The surface this binder covers is a sheet of beta strands, rich in leucines and bordered by loops and helices that carry arginine and lysine. It belongs to the protein component of ribonuclease P from Planctomycetota. The binder is a helical miniprotein of 91 residues. Every structure here, like every gain, loss or tie, is a computational estimate and not a measurement.

Target sequence: MPSSRFTFGAEDRLKGRTAFSEVHAGRTRRESGPLLLYALPNGLDRLRLGLSVGRRCGNAVRRNRLKRLLRETFRLNRGSWPVGYDLLVVVRPHEELSLAAYATHLESAIQRLDETWRKRSRKPTTPPTDDPSPPAA

Starting binder: SEEADEKMSDEELERMAERRLRIIFEGLGLGSPVLPNLQEQAQILKDLLEEAIEDKEQYSPKFLRAAIKAYRRMIRELERQIAEKEAEEAQ

In silico complex, binder last:
Amino acid sequence: MPSSRFTFGAEDRLKGRTAFSEVHAGRTRRESGPLLLYALPNGLDRLRLGLSVGRRCGNAVRRNRLKRLLRETFRLNRGSWPVGYDLLVVVRPHEELSLAAYATHLESAIQRLDETWRKRSRKPTTPPTDDPSPPAA
Amino acid sequence: SEEADEKMSDEELERMAERRLRIIFEGLGLGSPVLPNLQEQAQILKDLLEEAIEDKEQYSPKFLRAAIKAYRRMIRELERQIAEKEAEEAQ
């Protein structure tokens, strides 16, 4: 009997919140300096980092150096940043920056992404509290 | 909670990882199946695969296995598509 058709399966549990998050992820990007960031809520109490350094940033040696600088920046600073996201950081062509400058760019973009996602959580068109719905006017 | 990955099946985690990347690629303007877009998607996935392997501590072991499997499958498919497009453009 294909009982998964008649019960809540694991896929059904993902569809609610995951589907909402996925619709908004493609529209939720932030730039700061050479960095373009996307964030998806992950339901955890930590950040997880994915890095992509574009081919136009240089040869493999240069791109690997940039990845190492950004991983180090992330590890050194993530303790003070909002949590609960899987991040994709896409690095565009630029002249190499200091660790402090990369930290400033990451923090700026992550905080703005967090603000956007938090606003979405607080303002569904019909929140469970129900009733301060948007002004009917 | 931090246990969200542990409550999902491996197949659910793979589908989640793939779906999130598909949405990100659309948001980056890489959804059209032209050679430059396919090449950029493949590079992003290879970078993400490398990051997952090199920084295991930021991932649960269960999520790590599922993500690596999803990324390798997606890379294989993209490389097939790239080879097909390159053969077409060589004519």
């Amino acid at each position: 009997m294909p009982s998964s058709r008649f019960t809540f399966g694991a896929e059904d549990r993902l569809k609610g919140r995951t589907a909402f998050s996925e619709v908004h992820a493609g529209r939720t990007r932030r730039e700061s300096g050479p960095l373009l960031l996307y964030a998806l809520p992950n339901g955890l109490d930590r950040l997880r980092l994915g890095l992509s350094v574009g081919r136009r940033c240089g040869n493999a040696v240069r791109r690997n150096r940039l990845k190492r600088l950004l991983r180090e920046t992330f590890r050194l600073n993530r303790g003070s940043w909002p949590v609960g996201y899987d991040l994709l950081v896409v690095v565009r062509p630029h002249e190499e920056l200091s660790l402090a400058a990369y930290a400033t760019h990451l923090e700026s973009a992550i905080q703005r992404l967090d603000e956007t996602w938090r606003k979405r959580s607080r303002k569904p068109t019909t929140p469970p509290t129900d009733d301060p719905s948007p002004p009917a006017a | 909670s931090e246990e969200a990955d542990e409550k999902m099946s491996d197949e659910e985690l793979e589908r989640m990882a793939e779906r999130r990347l598909r949405i990100i690629f659309e948001g980056l303007g890489l959804g059209s199946p032209v050679l430059p877009n396919l090449q950029e998607q493949a590079q992003i996935l290879k970078d993400l695969l490398e990051e997952a392997i090199e920084d295991k501590e930021q991932y649960s072991p269960k999520f790590l296995r599922a993500a690596i499997k999803a990324y390798r499958r997606m890379i294989r498919e993209l490389e097939r598509q790239i080879a097909e497009k390159e053969a077409e453009e060589a004519q």

Each candidate mutates the binder, building on the best design so far, and its mutations carry forward only if it scores above that design.

Q: Binder Asp47 hydrogen-bonds to the target's Ser52 and Val53 backbone and forms a salt bridge with its Lys67. What does glutamate in place of Asp47 do?

A: Predicted binding is sharply reduced. No reliable binding geometry emerges, so it is only a guess that the longer side chain fits this setting poorly.

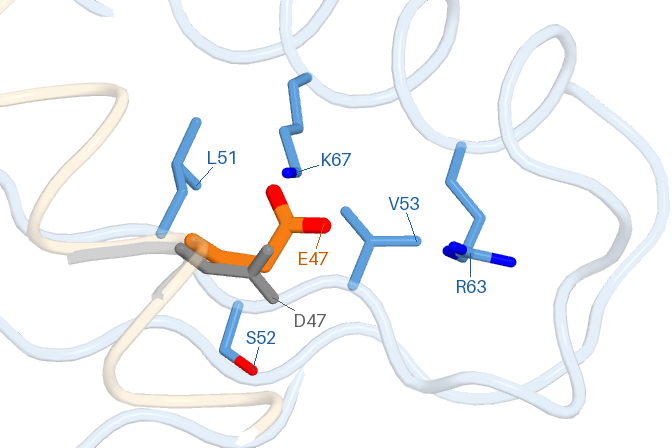
Glutamate (orange) in place of Asp47 (gray), overlaid on the earlier pose, with target Ser52, Val53 and Lys67 (blue). Throughout, dashed lines are the polar contacts of just the one model drawn; the text counts only contacts that most of the models share.

Q: What about valine in place of Ile23, which rests against target Glu22 and Ala25 from the binder's second helix?

A: Predicted binding is essentially unchanged. Valine touches only Glu22, suggesting that the Ala25 contact matters little.

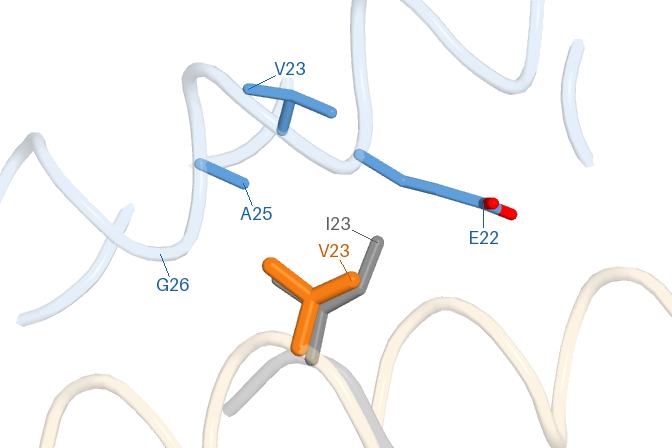
Valine in place of Ile23, with target Glu22 and Ala25.

Q: Asp55, in a binder loop, pairs with target Arg75. How does tyrosine in place of Asp55 fare?

A: It scores far above the start and becomes the best design so far. The binder shifts, and the ring only grazes target Leu49, Phe74, Arg75 and Arg78, which hardly explains so large a gain.

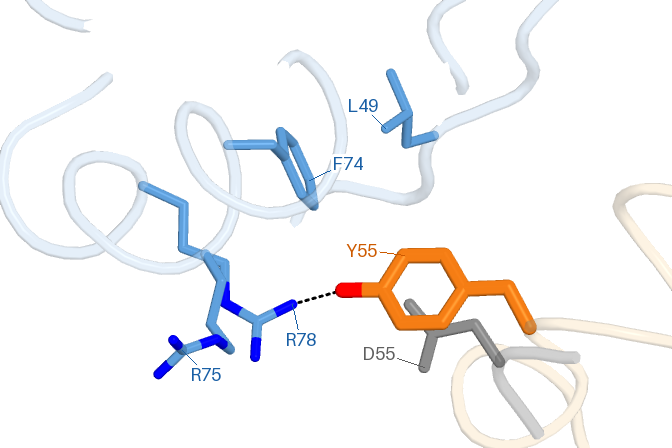
Tyrosine in place of Asp55, with target Leu49, Phe74, Arg75 and Arg78.

Q: Ile23 now brushes target Tyr38 and Leu40. What follows from glutamate in place of Ile23?

A: Predicted affinity is much lower. The glutamate finds no lasting partner, and binder Glu54 loses its salt bridge to target Arg71. A negative charge may be unwelcome near target Glu22.

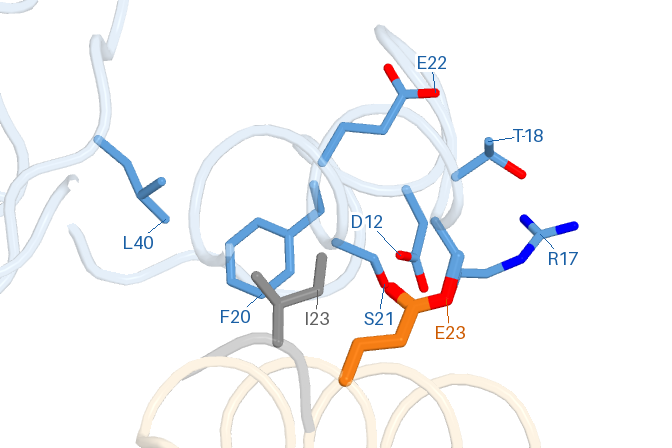
Glutamate in place of Ile23, with target Ser21, Glu22 and Leu40.

Q: In the second helix, Arg20 hydrogen-bonds to the target backbone at Leu40 and Pro41 and pairs with target Asp86. What does leucine in place of Arg20 do?

A: It is predicted to destabilize the complex greatly. Leucine only skims Leu40, and its inability to supply those polar interactions is the likely cost.

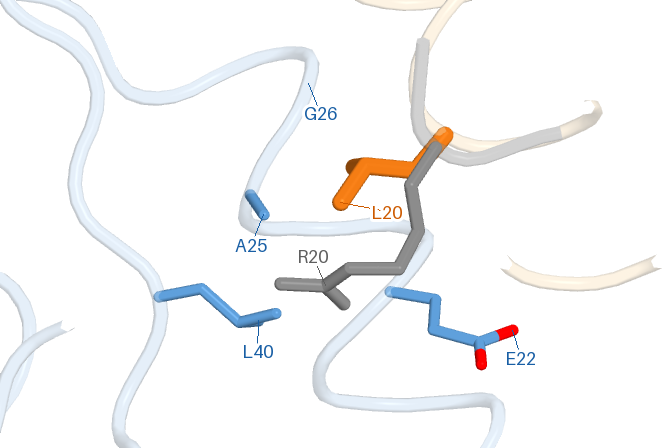
Leucine in place of Arg20, with the old binder overlaid on the new pose near target Glu22 and Leu40.

Q: What about aspartate in place of Pro33, a loop residue with no persistent target contact?

A: The candidate scores about level. Aspartate also stays clear of the target, which probably explains the tie.

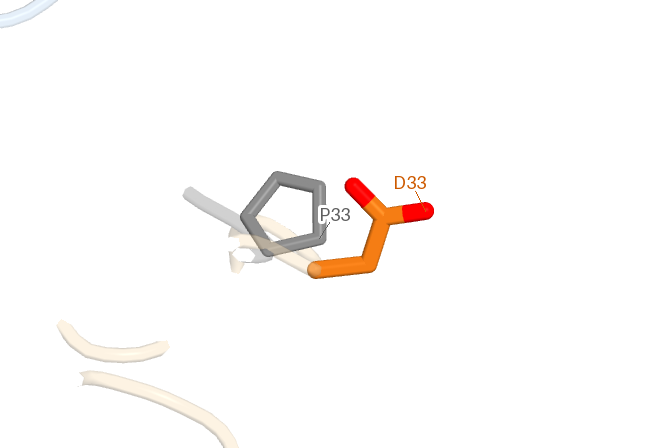
Aspartate in place of Pro33, with no target residue close enough to draw.

Q: One candidate combines leucine in place of Asp5 in the first helix with glutamate in place of Phe63 and arginine in place of Lys69 in the fourth. Only Phe63 touches the target beforehand, lightly, at Arg48. What results?

A: Predicted binding is improved, and all three mutations carry forward. Leu5 settles against target Leu44, Glu63 forms a salt bridge with Arg48, and Arg69 makes no lasting contact. The binder's Ser1 and Glu2 also engage the target loop at Gly43 and Leu44. Packing and charge pairing may both help, but their shares cannot be separated here.

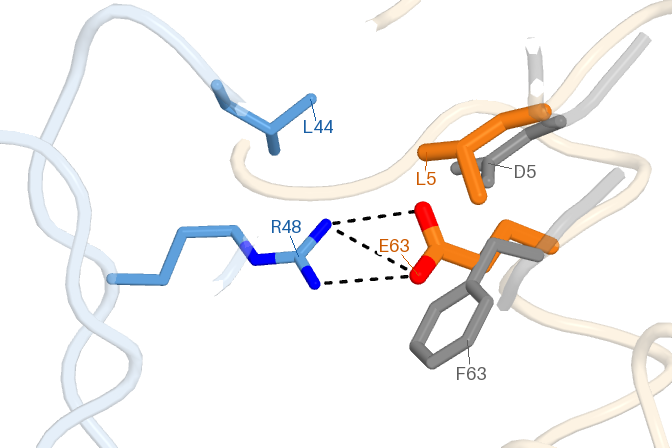
Leucine in place of Asp5 and glutamate in place of Phe63, with the old binder overlaid on the new pose near target Leu44 and Arg48.

Q: Binder Leu28 lies against target Tyr38, while Glu54 and Glu63 pair with target Arg71 and Arg48. What happens with lysine in place of Leu28, arginine in place of Glu54 and lysine in place of Glu63?

A: Predicted affinity is far lower, and the binder cannot be placed with confidence. Repulsion from the target's arginines is plausible, though no single mutation can be blamed.

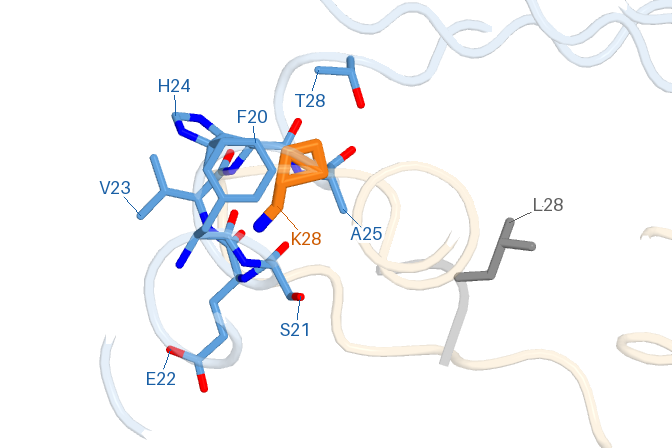
Lysine in place of Leu28, overlaid on the earlier pose, with target Val23, His24 and Ala25.

Q: In the third helix, Asp47 now touches and hydrogen-bonds to target Ser52. How does threonine in place of Asp47 compare?

A: Predicted binding stays about the same. Threonine keeps both interactions, so a charge seems unnecessary here.

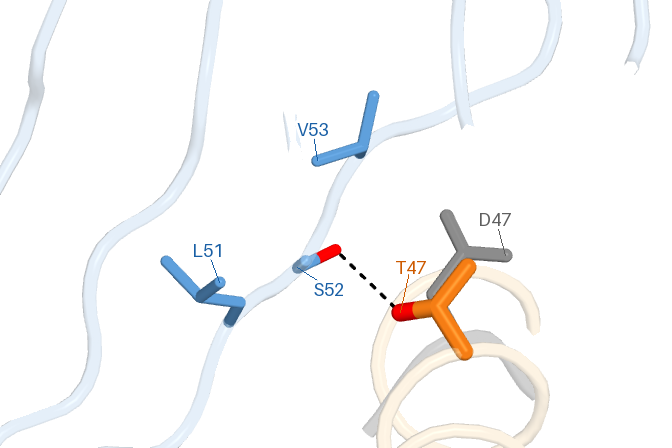
Threonine in place of Asp47, with target Leu51, Ser52 and Val53.

Q: Binder loop residue Gln58 leans on target Arg48 and hydrogen-bonds to the target's Arg46 and Leu49 backbone. What does phenylalanine in place of Gln58 do?

A: It scores below the best design so far. The ring meets target Arg48, Leu49 and Phe74, and its backbone bonds to Arg48. That apparently fails to repay the lost hydrogen bond to Leu49.

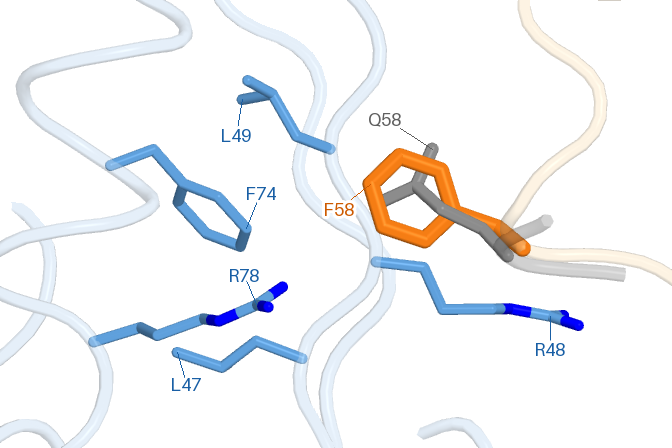
Phenylalanine in place of Gln58, with target Arg48, Leu49 and Phe74.

Q: Tyr55 now sits against target Leu49 and Phe74 and hydrogen-bonds to target Arg78. What about asparagine in place of Tyr55?

A: Predicted affinity hardly moves. Asparagine makes only glancing contact with target Arg71 and Ala137, so the aromatic ring appears dispensable.

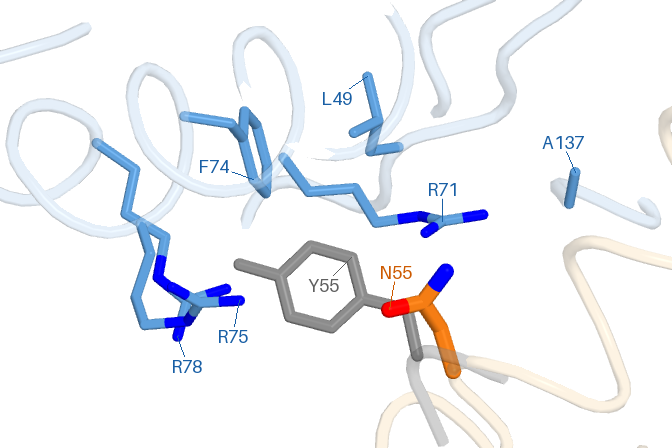
Asparagine in place of Tyr55, with target Leu49, Arg71, Phe74 and Ala137.

Q: From the third helix, Leu48 covers the target's strand residues Gly50, Leu51 and Leu88. How does arginine in place of Leu48 fare?

A: Predicted binding is reduced. Arginine retains only Gly50, and its charge probably suits this greasy patch poorly.

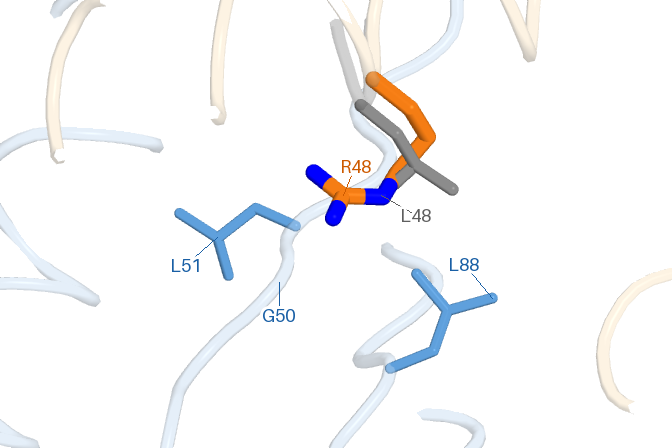
Arginine in place of Leu48, with target Gly50, Leu51 and Leu88.

Q: What comes of arginine in place of Glu63, the salt-bridge partner of target Arg48?

A: The candidate scores far below the best design so far. Positive now faces positive, and the binder's first residues lose hold of the target loop. Charge reversal is the likely cause.

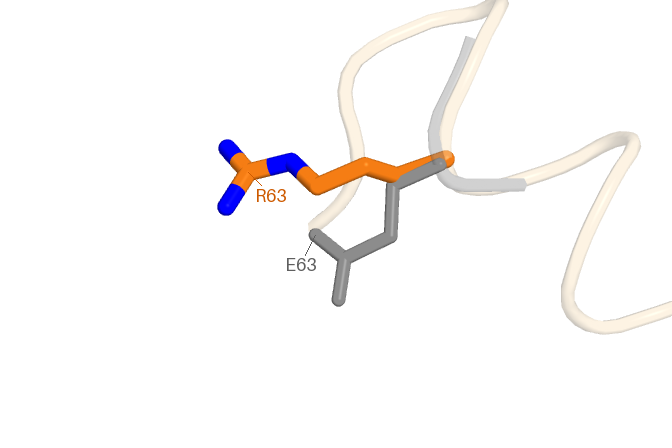
Arginine in place of Glu63, with the old binder overlaid on the new pose and no target residue close enough to draw.

Q: What about glutamate in place of Tyr55, which still contacts target Leu49, Phe74 and Arg78?

A: Predicted binding is effectively unchanged, so tyrosine stays. Glutamate forms a salt bridge with target Arg71. With tyrosine, asparagine and glutamate all comparable, the earlier gain may owe more to removing aspartate than to adding a ring.

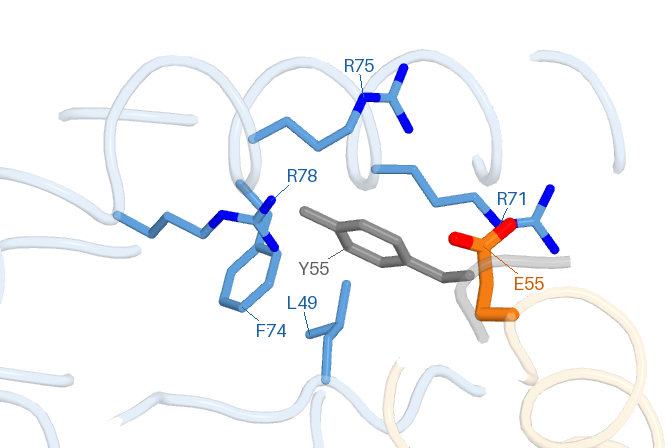
Glutamate in place of Tyr55, with target Leu49, Arg71, Phe74 and Arg78.

Q: Ile23 lightly touches target Ser21, Ala25 and Leu40. What does tryptophan in place of Ile23 do?

A: It scores roughly the same. The ring lies against target His24, Leu40 and Pro132, suggesting that this site accepts bulk without rewarding it.

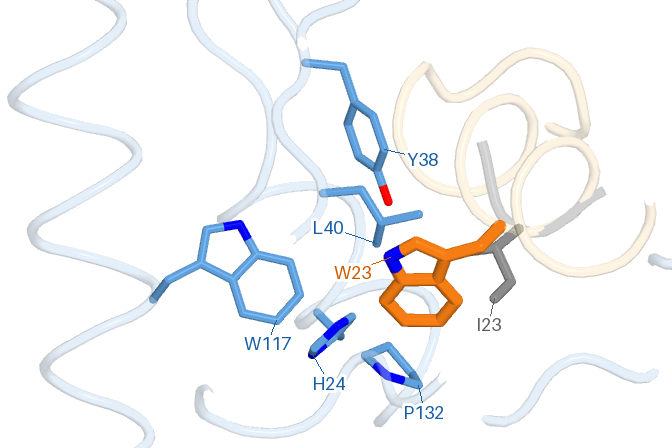
Tryptophan in place of Ile23, with the old binder overlaid on the new pose near target His24, Leu40 and Pro132.

Q: Asp47 still bonds to target Ser52. How does glutamate in place of Asp47 fare in the present design?

A: It is predicted to stabilize the complex and is carried forward. Glutamate keeps the Ser52 bond and reaches target Val53. The same mutation does badly in the starting binder, so the intervening changes have presumably made its extra length useful.

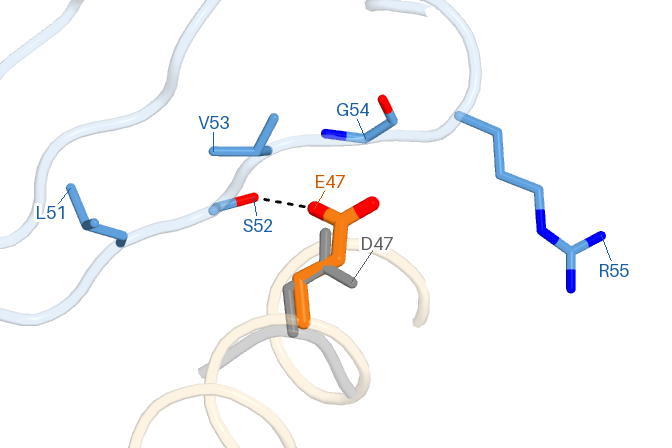
Glutamate in place of Asp47, with target Ser52, Val53 and Gly54.

Q: Binder Arg19 has no regular partner, Gly27 grazes target Ala25, Arg29 and Tyr38, and Leu48 covers target Gly50 and Leu88. What happens with leucine in place of Arg19 and glutamine in place of both Gly27 and Leu48?

A: Predicted affinity is much lower. Leu19 stays unengaged, Gln27 meets target Val23, Thr28 and Tyr38, and Gln48 keeps its neighbours while bonding to the target's Leu51 backbone. Binder Ile24 loses touch with target Leu40, but the contacts do not clearly explain the drop.

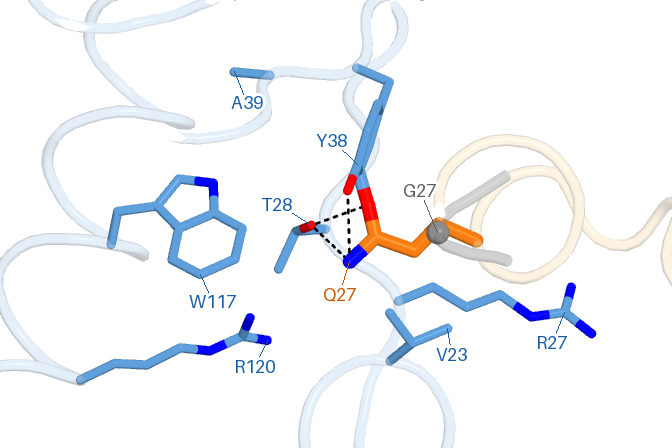
Glutamine in place of Gly27, with target Val23, Thr28 and Tyr38.

Q: Binder Glu2 contacts target Leu44 and Arg46, Glu47 holds target Ser52 and Val53, and Gln58 engages target Arg46, Arg48 and Leu49. What about aspartate in place of Glu2, histidine in place of Glu47 and tryptophan in place of Gln58?

A: Together they are predicted to destabilize the complex severely. Asp2 keeps Arg46 but nears the target's like-charged Asp45, His47 keeps only Ser52, and Trp58 trades hydrogen bonds for wider packing. Binder Glu54 also loses its salt bridges. Any of these changes could contribute.

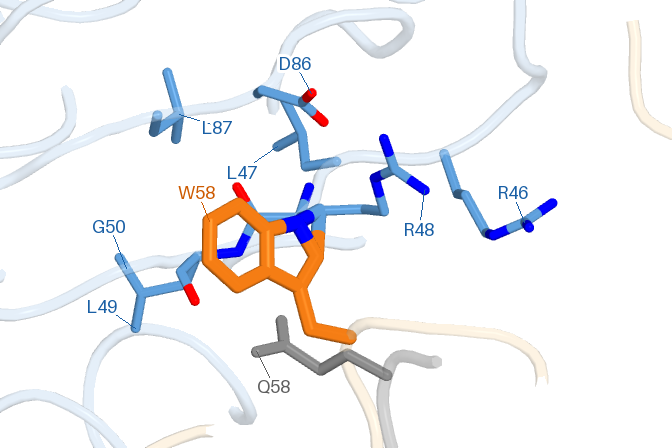
Tryptophan in place of Gln58, with target Arg48, Leu49, Gly50 and Asp86.

Q: How does methionine in place of Arg20 compare, with the arginine still bonded to target Leu40, Pro41 and Asp86?

A: Predicted binding is greatly reduced. Methionine rests on Leu40 without the polar bonds. As with leucine, a nonpolar side chain seems insufficient.

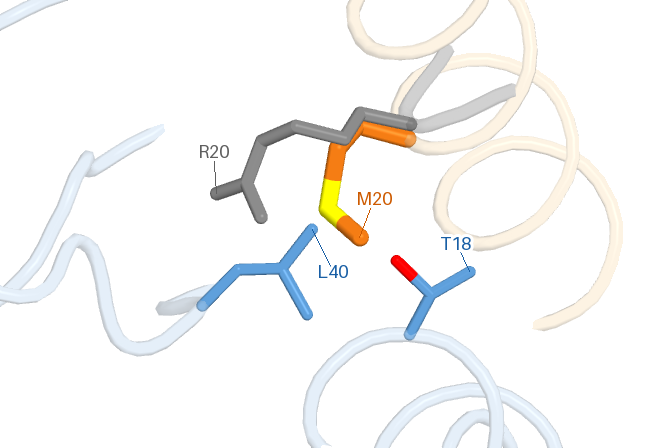
Methionine in place of Arg20, with the old binder overlaid on the new pose near target Thr18 and Leu40.

The best design overall carries Leu5, Glu47, Tyr55, Glu63 and Arg69. Its predicted affinity is far higher than the start's, and its interface is modelled with confidence.

Final binder: SEEALEKMSDEELERMAERRLRIIFEGLGLGSPVLPNLQEQAQILKELLEEAIEYKEQYSPKELRAAIRAYRRMIRELERQIAEKEAEEAQ

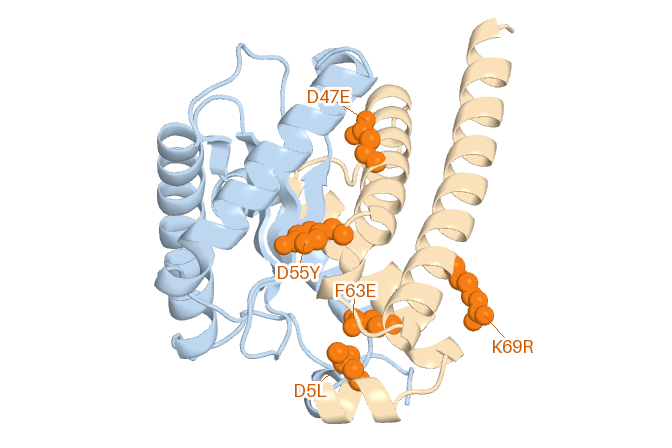
The final complex, with the target pale blue, the binder pale orange and the side chains that differ from the start as orange spheres.

The predictions favor a binder with a nonpolar centre and a polar, largely acidic rim. In the centre, binder Ile24, Leu28 and Leu48 cover the target's sheet around Tyr38, Gly50 and Leu88. At the rim, binder glutamates 2, 50, 51, 54 and 63 meet target Arg46, Lys67, Arg71 and Arg48. The notable positive charge is binder Arg20, which reaches target Asp86 and nearby backbone.

They also favor glutamine at binder position 58 for bonding to the target backbone, and glutamate at 47 once the other retained mutations are present. Position 55 accepts tyrosine, asparagine or glutamate, and position 23 takes nonpolar side chains of varied size. The choices to avoid are a nonpolar residue at 20, glutamate at 23, aspartate at 55, an aromatic ring at 58, and positive charge at 48 or 63.